Substitutions in a minibinder against a Phascolarctobacterium helix-turn-helix protein

The target was a helix-turn-helix domain-containing protein from Phascolarctobacterium, and the sequence used may represent one domain of it. Its binding site combined helices and loops, with nonpolar surfaces bordered by charged side chains.

Target sequence: MMPIEDIKRNFSETLKAIMQKHGKTQGDLVKDLNFRQATVSDWLNGKKYPRMDKIEKLANYFDISINELLLQSVTVPVPASSSLSLTQQEETHIKKYRQLDADGKEEIDDIIDVKLAKLQRKAEEDVESLG

Starting 76-residue minibinder: SKEEKKERRIKKAKERLEELMKLVKEAGSPEQKELAALYGISYVINNAQILEEGGSDEELEELDEEYLAYARKAVA

Predicted complex (target, then binder):
């Protein structure tokens, strides 16, 4: 599970984007949905995450599904350029990987896992040394 | 400590949600399973927020009942 603070931030960004798309302000949410101004401000600033009844009201207000409102909050944001294309090197690697048999794919997967584990251990050591 | 109490409550909330998600996973459509997972994440976050604000066991029980109502709705 993604860190809670990142989920709150992503929800803030999602809500801002939906409000901009529909031409709505913070004051509109306060007035039209009878929310408290401080509550809406906390959502928009990534300080709080809404309760389920608020989520339902927001989804109905913007005529979107609850899935649509919440899904981006729990996914890692992907810049448009990253979501639109892979680098040429990445495409080449994927094409080569797809040509491997099951044993070859397994070997590559193992190598990748080992390299990632080493990077994770090094990152943890660097954090500990900062004390 | 305060942080240890918070962590134990969040862990319990995750375990409860995993049990509910197993039931939804067996019976629900892919969209219902996604919704239940999203509600589960929301429940964990709301739990943590109440604990950070010094919330009572009564507030946590209200959250539990709220989530159960939404989870049942998701599988209906």
């Amino acid at each position: 599970m993604m860190p809670i603070e990142d989920i709150k931030r992503n929800f803030s960004e999602t809500l801002k984007a939906i409000m901009q798309k529909h031409g709505k302000t913070q004051g509109d949410l306060v007035k039209d949905l009878n929310f408290r101004q401080a509550t809406v401000s906390d959502w928009l600033n990534g300080k709080k995450y809404p309760r389920m009844d608020k989520i339902e009201k927001l989804a109905n207000y913007f005529d979107i599904s609850i899935n649509e409102l919440l899904l981006q909050s729990v996914t890692v944001p992907v810049p448009a350029s990253s979501s639109l294309s892979l680098t040429q090197q990445e495409e080449t690697h994927i094409k080569k990987y797809r040509q491997l048999d099951a044993d070859g794919k397994e070997e590559i997967d193992d190598i990748i896992d080992v390299k990632l584990a080493k990077l994770q251990r090094k990152a943890e050591e660097d954090v500990e040394s900062l004390g | 400590s305060k942080e240890e109490k918070k962590e134990r409550r969040i862990k319990k909330a995750k375990e409860r949600l995993e049990e509910l998600m197993k039931l939804v996973k067996e019976a629900g459509s892919p969209e219902q399973k996604e919704l239940a997972a999203l509600y589960g994440i929301s429940y964990v976050i709301n739990n943590a927020q109440i604990l950070e604000e010094g919330g009572s066991d009564e507030e946590l029980e209200e959250l539990d009942e709220e989530y159960l109502a939404y989870a049942r709705k998701a599988v209906a």

On the target, the site included M1, I4, I7 and K8 near the amino terminus, a loop from K47 to R51, the helical residues M52, D53 and E56, and a largely hydrophobic patch of I66, N67, L70, L71 and V74. The binder faced it with its second and third helices. All binding effects and contacts described here came from structure-based prediction, and none was measured. Each trial made substitutions in the baseline, the best binder up to that point.

Trial 1 applied L38→F + N46→Q to the starting binder, whose L38 lay against target N67, L70 and L71 and whose N46 hydrogen-bonded to the backbone of target P50. The predicted effect was negative. F38 also reached target V74 and Q46 added a bond to the backbone of target Y49, but binder E34 and Y39 lost packing contacts. The larger side chains may have gained their contacts at their neighbours' expense.

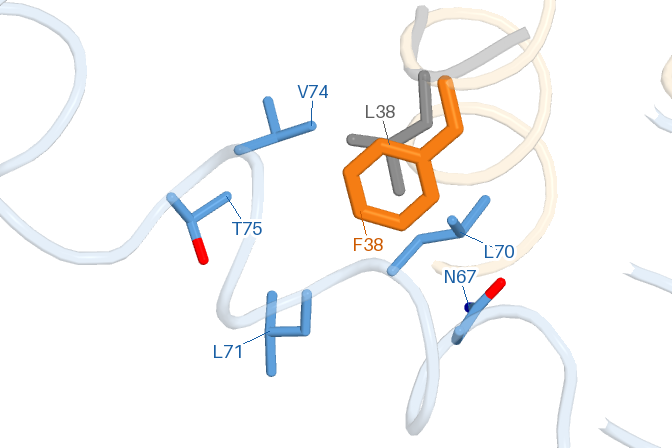
L38→F is shown with target N67, L70, L71 and V74, with the old side chain in gray, the new one in orange and the target residues in blue. In every panel, a dashed line is a polar contact in that particular model; a bond that most other predictions lack is treated as absent in the text.

Trial 2 introduced Y39→I + S42→L. Y39 had rested on target M52 and I66, and S42 had hydrogen-bonded to target Y49. The pair was predicted to impair binding severely, and the binder could not be placed reliably. A possible reason was that leucine needed more room than position 42 offered beside the target loop.

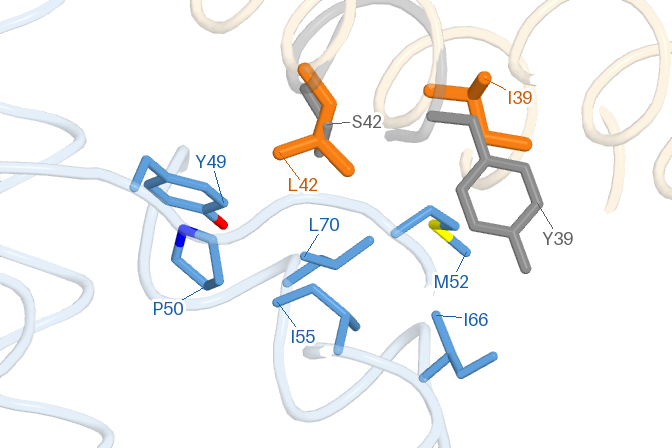
Y39→I and S42→L appear with target Y49, P50, M52 and I66.

In trial 3, S42→L + N46→L replaced the side chains that bonded to target Y49 and the backbone of target P50. This variant was expected to be a much weaker binder. No dependable model of the complex emerged, plausibly because leucine side chains added nonpolar bulk at the loop and could make neither hydrogen bond.

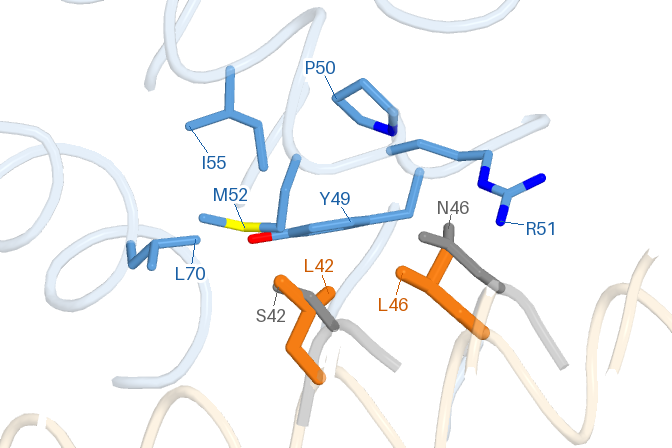
S42→L and N46→L are drawn beside target Y49, P50, R51 and M52.

Trial 4 tested L38→G + G40→A. L38 had covered target N67, L70 and L71, whereas G40 had no consistent partner. The variant came out ahead in the prediction and became the baseline. G38 only grazed the target and A40 stayed clear, but the binder shifted, letting Y39 hydrogen-bond to target E56 and S42 meet target M52. The new placement, or alanine's greater preference for a helix, may have outweighed the lost leucine packing.

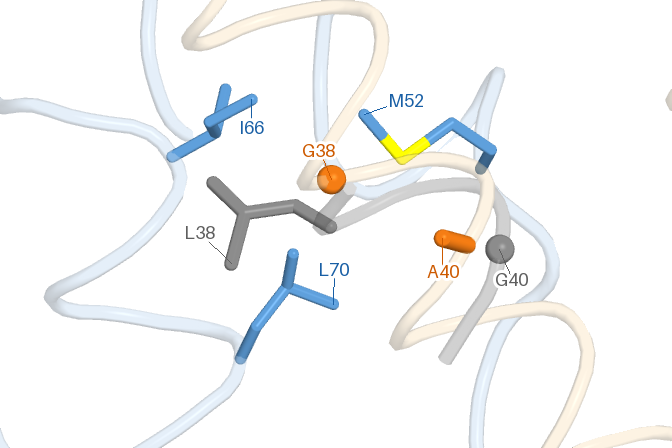
L38→G and G40→A are shown with target M52, I66 and L70.

Trial 5 made S42→G + I45→V, where S42 now touched target M52 and I45 sat against target I7 and Y49. The predicted effect was strongly negative. V45 contacted target I4, I7, K8 and Y49, and G42 made little contact. The binder moved again and its Y39 lost the bond to target E56, so the smaller residues may have undone the previous arrangement.

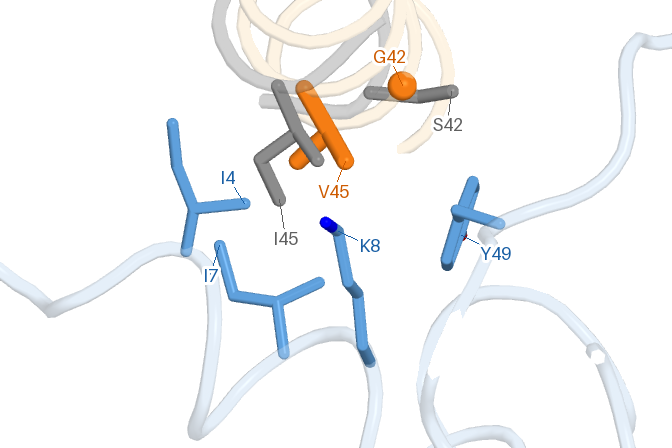
S42→G and I45→V appear alongside target I4, I7, K8 and Y49.

Trial 6 combined I41→S + L63→Q. I41 had brushed target L71, and L63 had leaned on target R51. These changes were predicted to destabilize the complex greatly, leaving its geometry uncertain. The modest original contacts did not explain so large a loss, although either nonpolar residue may have supported the binder's own fold.

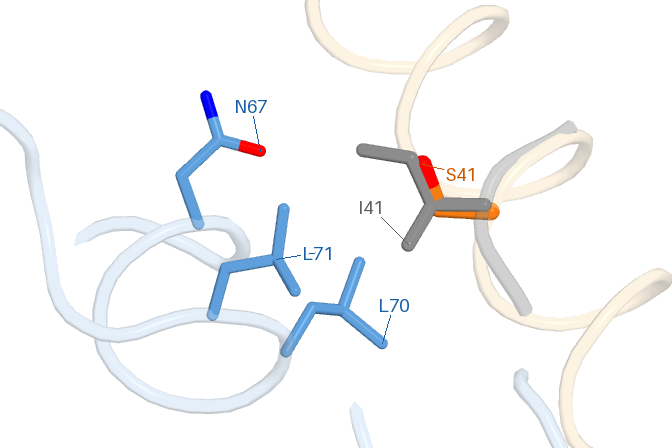
I41→S is drawn with target N67, L70 and L71.

Trial 7 brought together G38→L + Y39→I + I41→V + I45→V. G38 and I41 had scarcely reached the target, Y39 had engaged target M52 and E56, and I45 had met target I7 and Y49. The set was predicted to improve binding and was carried forward. In a shifted complex, L38 covered target N67, L70, L71 and V74, while I39 stayed on target M52. V41 reached target M1, I7 and V74, and V45 lay among target I4, I7, K8 and Y49. Smaller nonpolar residues around the restored leucine probably seated the helix better, though no single substitution could be credited.

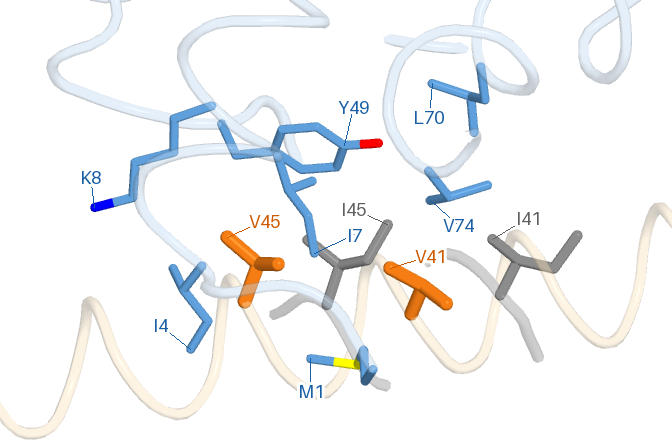
I41→V and I45→V are shown among target M1, I4, I7, K8, Y49 and V74.

In trial 8 the substitutions were E34→A + E53→V. E34 had hydrogen-bonded to target N67 and touched target L71, and E53 had formed a salt bridge with target K48. The variant came out behind in the prediction. A34 hardly reached target N67 and V53 had no lasting contact, suggesting that polar contacts toward the ends of the helix were useful.

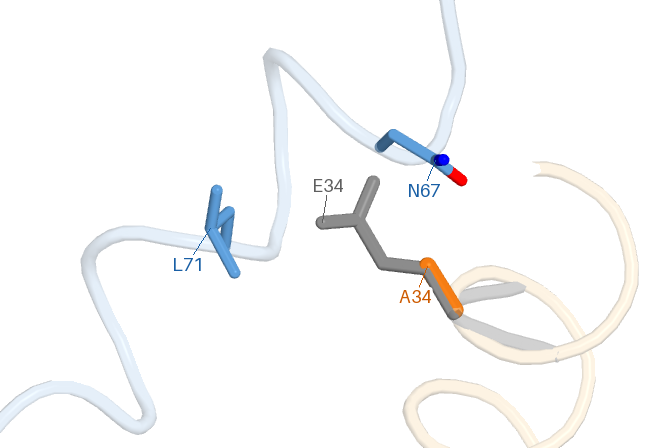
E34→A appears beside target N67 and L71.

Trial 9 examined E31→N + L38→I + Q49→D + Y70→N. E31 had skimmed target N67, L38 had occupied the hydrophobic patch, Q49 had bonded to the backbone of target Y49, and Y70 had engaged target M52 and E56. A much weaker binder was expected. D49 formed a salt bridge with target K8 but lacked the backbone bond, I38 lost target L71 and V74, and N70 lost target E56. Together, these losses probably outweighed the new charge pair.

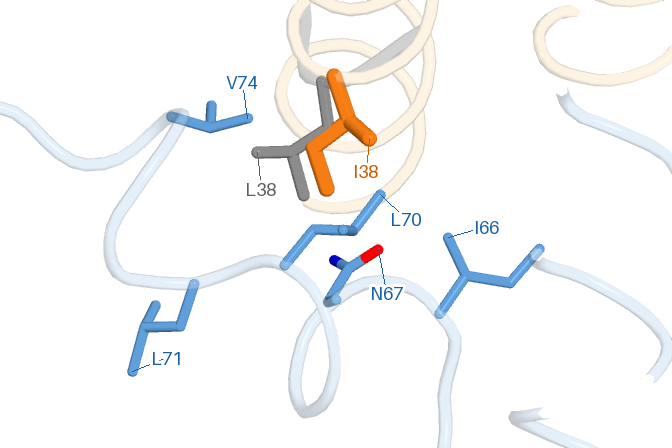
L38→I is drawn with target I66, N67, L70, L71 and V74.

Trial 10 paired L35→H + I50→Y. L35 had rested against target I66 and N67, while I50 had only approached target R51. The prediction put this variant far behind. Y50 gained packing and a hydrogen bond with target R51, but H35 retained only target I66. A polar ring may have suited that greasy surface poorly, though a cost from the bulky tyrosine could not be excluded.

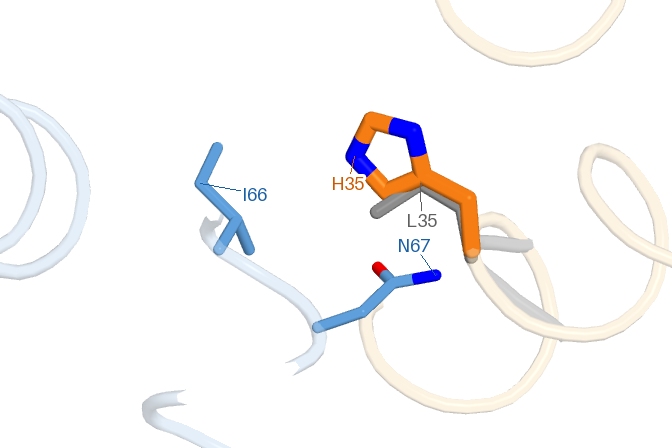
L35→H is shown next to target I66 and N67.

Trial 11 altered the third helix with L63→Y + Y70→L. L63 had made marginal contact with target R51, and Y70 had touched target M52 and hydrogen-bonded to target E56. Binding was predicted to be greatly impaired. The binder shifted, Y63 gained nothing evident, and L70 kept only target M52. Losing the tyrosine hydroxyl that bonded to the glutamate probably contributed.

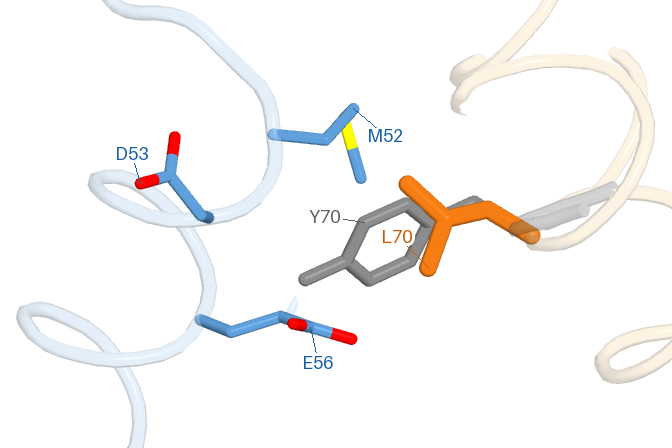
Y70→L appears with target M52, D53 and E56.

For trial 12, L35→F + N46→Q changed the leucine on target I66 and N67 and the asparagine at target P50 and R51. The predicted effect was large and negative. F35 kept the same partners and Q46 added a bond to the backbone of target Y49, so the contacts alone gave no explanation. An accompanying shift of the binder hinted that the larger residues fitted awkwardly.

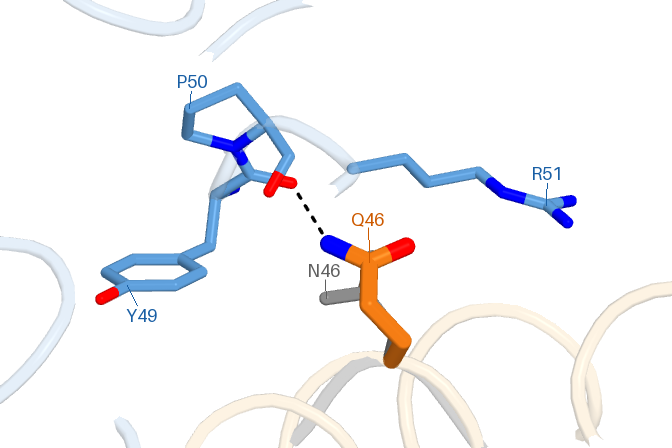
N46→Q is drawn beside target Y49, P50 and R51.

Trial 13 introduced S42→G + E53→D. S42 had lain against target Y49, and E53 had paired with target K48. The variant was expected to be a stronger binder and became the baseline. Binder D53 kept the salt bridge, G42 only skimmed target Y49, and the backbone of binder E31 gained a hydrogen bond to target N67. Removing the serine side chain may have let the helix settle. S42→G had also featured in trial 5, so its value may have depended on the surrounding residues, or the gain may have come from the aspartate.

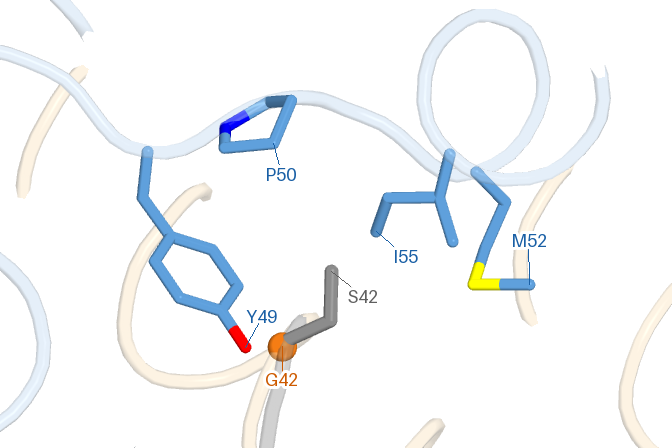
S42→G is shown with target Y49, P50, M52 and I55.

Trial 14 tested Q49→W + Y67→M. Q49 now lightly touched target K8, K47 and K48, while Y67 lay on target M52 and bonded to its backbone. The pair was predicted to destabilize the complex severely, and no trustworthy placement was found. Methionine could not replace the tyrosine's hydroxyl, and tryptophan may have been too bulky among the lysines.

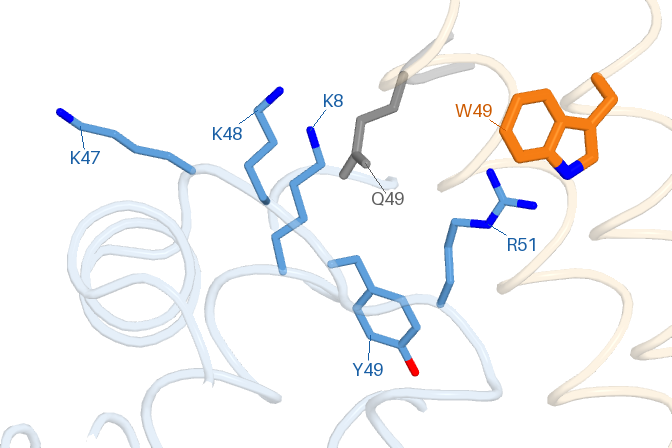
Q49→W appears among target K8, K47, K48 and Y49.

Trial 15 made N46→Q + E52→Q + E66→H + Y70→N. N46 had bonded to the backbone of target P50, E52 had no regular partner, E66 had formed a salt bridge with target R51, and Y70 had contacted target M52 and E56. The set was predicted to impair binding. Q46 switched to the backbone of target Y49, N70 lost target E56, and H66 lost the salt bridge. Binder E62 paired with target R51 instead, apparently without making up the difference.

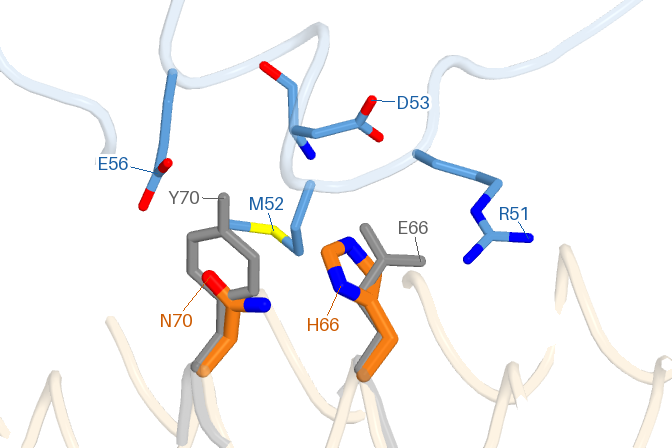
E66→H and Y70→N are drawn with target R51, M52, D53 and E56.

Trial 16 combined N46→H + Q49→M + E66→F + Y70→R. N46 and Q49 had faced the target loop, while E66 and Y70 had spanned target R51, M52, D53 and E56. The variant fell far behind in the prediction, with no reliable bound arrangement. Disrupting matched polar contacts on both helices at once was a likely cause.

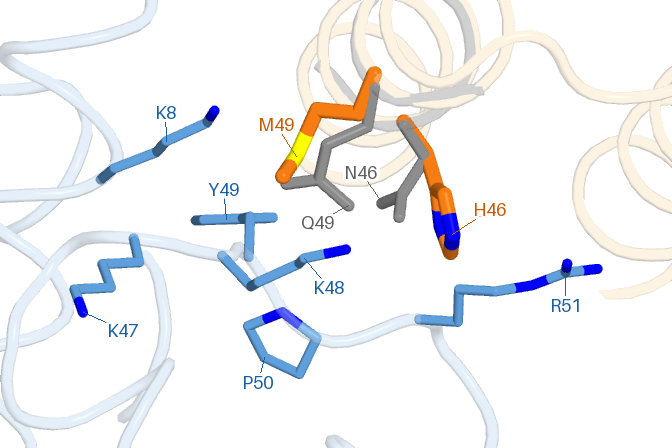
N46→H and Q49→M are shown beside target K8, K48, Y49, P50 and R51.

In trial 17, L35→F + L38→P replaced the leucines that together covered target I66, N67, L70, L71 and V74. The predicted effect was sharply negative. F35 retained only target N67, P38 retained target L70 and L71, and binder E31, E34 and I39 lost contacts too. Proline, which lacks a backbone amide hydrogen, probably distorted the helix.

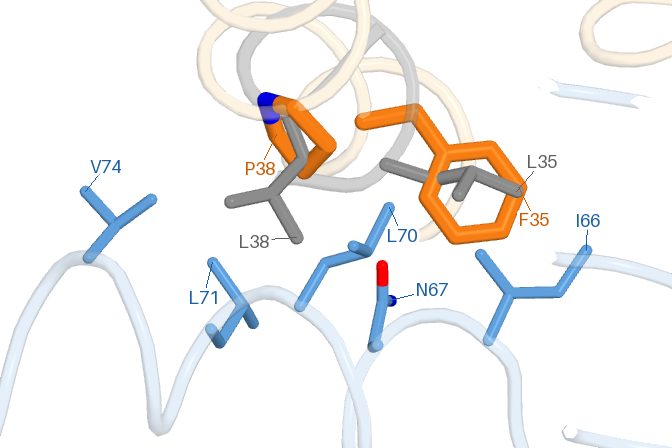
L35→F and L38→P appear with target I66, N67, L70, L71 and V74.

Trial 18 examined V45→T + Q49→E. V45 had nestled among target I4, I7, K8 and Y49, and Q49 had grazed the nearby target lysines. This variant was expected to be a far weaker binder. E49 gained a salt bridge with target K8 and a bond to the backbone of target Y49, but T45 lost target I7, and binder K73 lost its bridge to target E56. Placing a hydroxyl in a largely nonpolar site may have cost more than the new bonds returned.

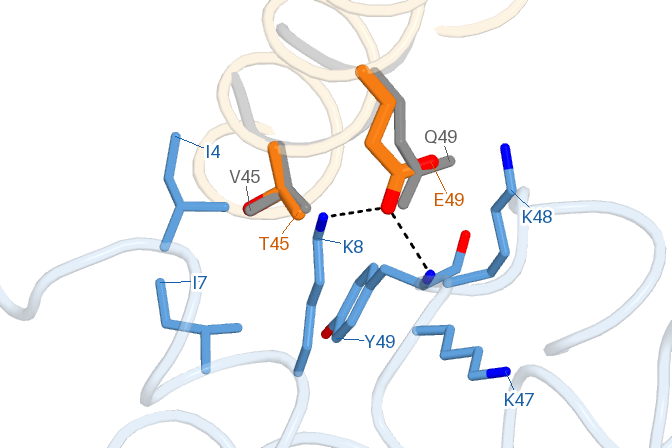
V45→T and Q49→E are drawn among target I4, I7, K8, K48 and Y49.

Trial 19 applied L38→F + N46→F to the leucine on the hydrophobic patch and the asparagine bonded to the backbone of target P50. The complex was predicted to be greatly destabilized and could not be modelled with confidence. The F46 side chain could not hydrogen-bond, and either ring may have crowded the interface.

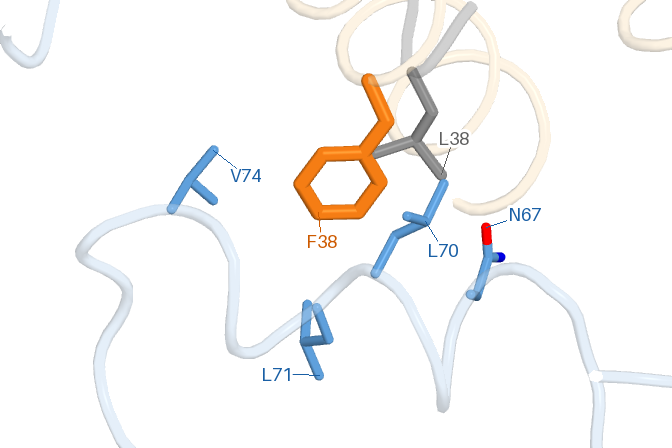
L38→F is shown beside target N67, L70, L71 and V74.

The best design was the baseline established in trial 13, which came out far ahead of the starting binder in the prediction and had a confidently modelled interface. It carried Y39→I + G40→A + I41→V + S42→G + I45→V + E53→D, with L38 removed and then restored along the way.

Final sequence: SKEEKKERRIKKAKERLEELMKLVKEAGSPEQKELAALIAVGYVVNNAQILEDGGSDEELEELDEEYLAYARKAVA

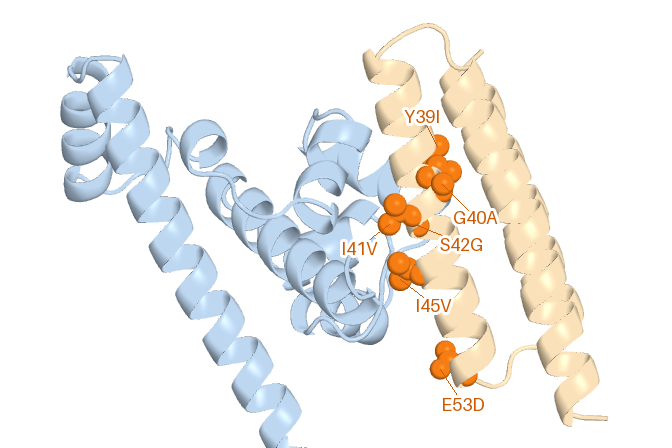
The whole final complex is shown with the target in pale blue, the binder in pale orange and the side chains that differ from the start as orange spheres.

Overall, the predictions favored a second helix with compact nonpolar side chains facing the target. Binder L35 and L38 covered the patch from target I66 to V74, I39 met target M52, V41 and V44 met target M1, and V45 fitted among target I4, I7, K8 and Y49. Beside the target loop, the preferred binders had glycine or serine at position 42 and asparagine at position 46, bonded to the backbone of target P50. On the third helix, Y67 and Y70 supplied rings against target M52 and hydrogen bonds to its backbone and to target E56. Around this core, binder E34 bonded to target N67, and complementary charges joined binder D53 to target K48, binder E66 to target R51 and binder K73 to target E56.

The predictions disfavored binders with rings at positions 35 or 38, proline at 38, leucine at 42, polar residues at 41 or 45, or replacements for N46, Q49 or Y70. Because every trial combined substitutions, these preferences remained inferences. Added hydrogen bonds or salt bridges often accompanied weaker predicted binding, so the close fit of the helix appeared to matter more than any new polar contact.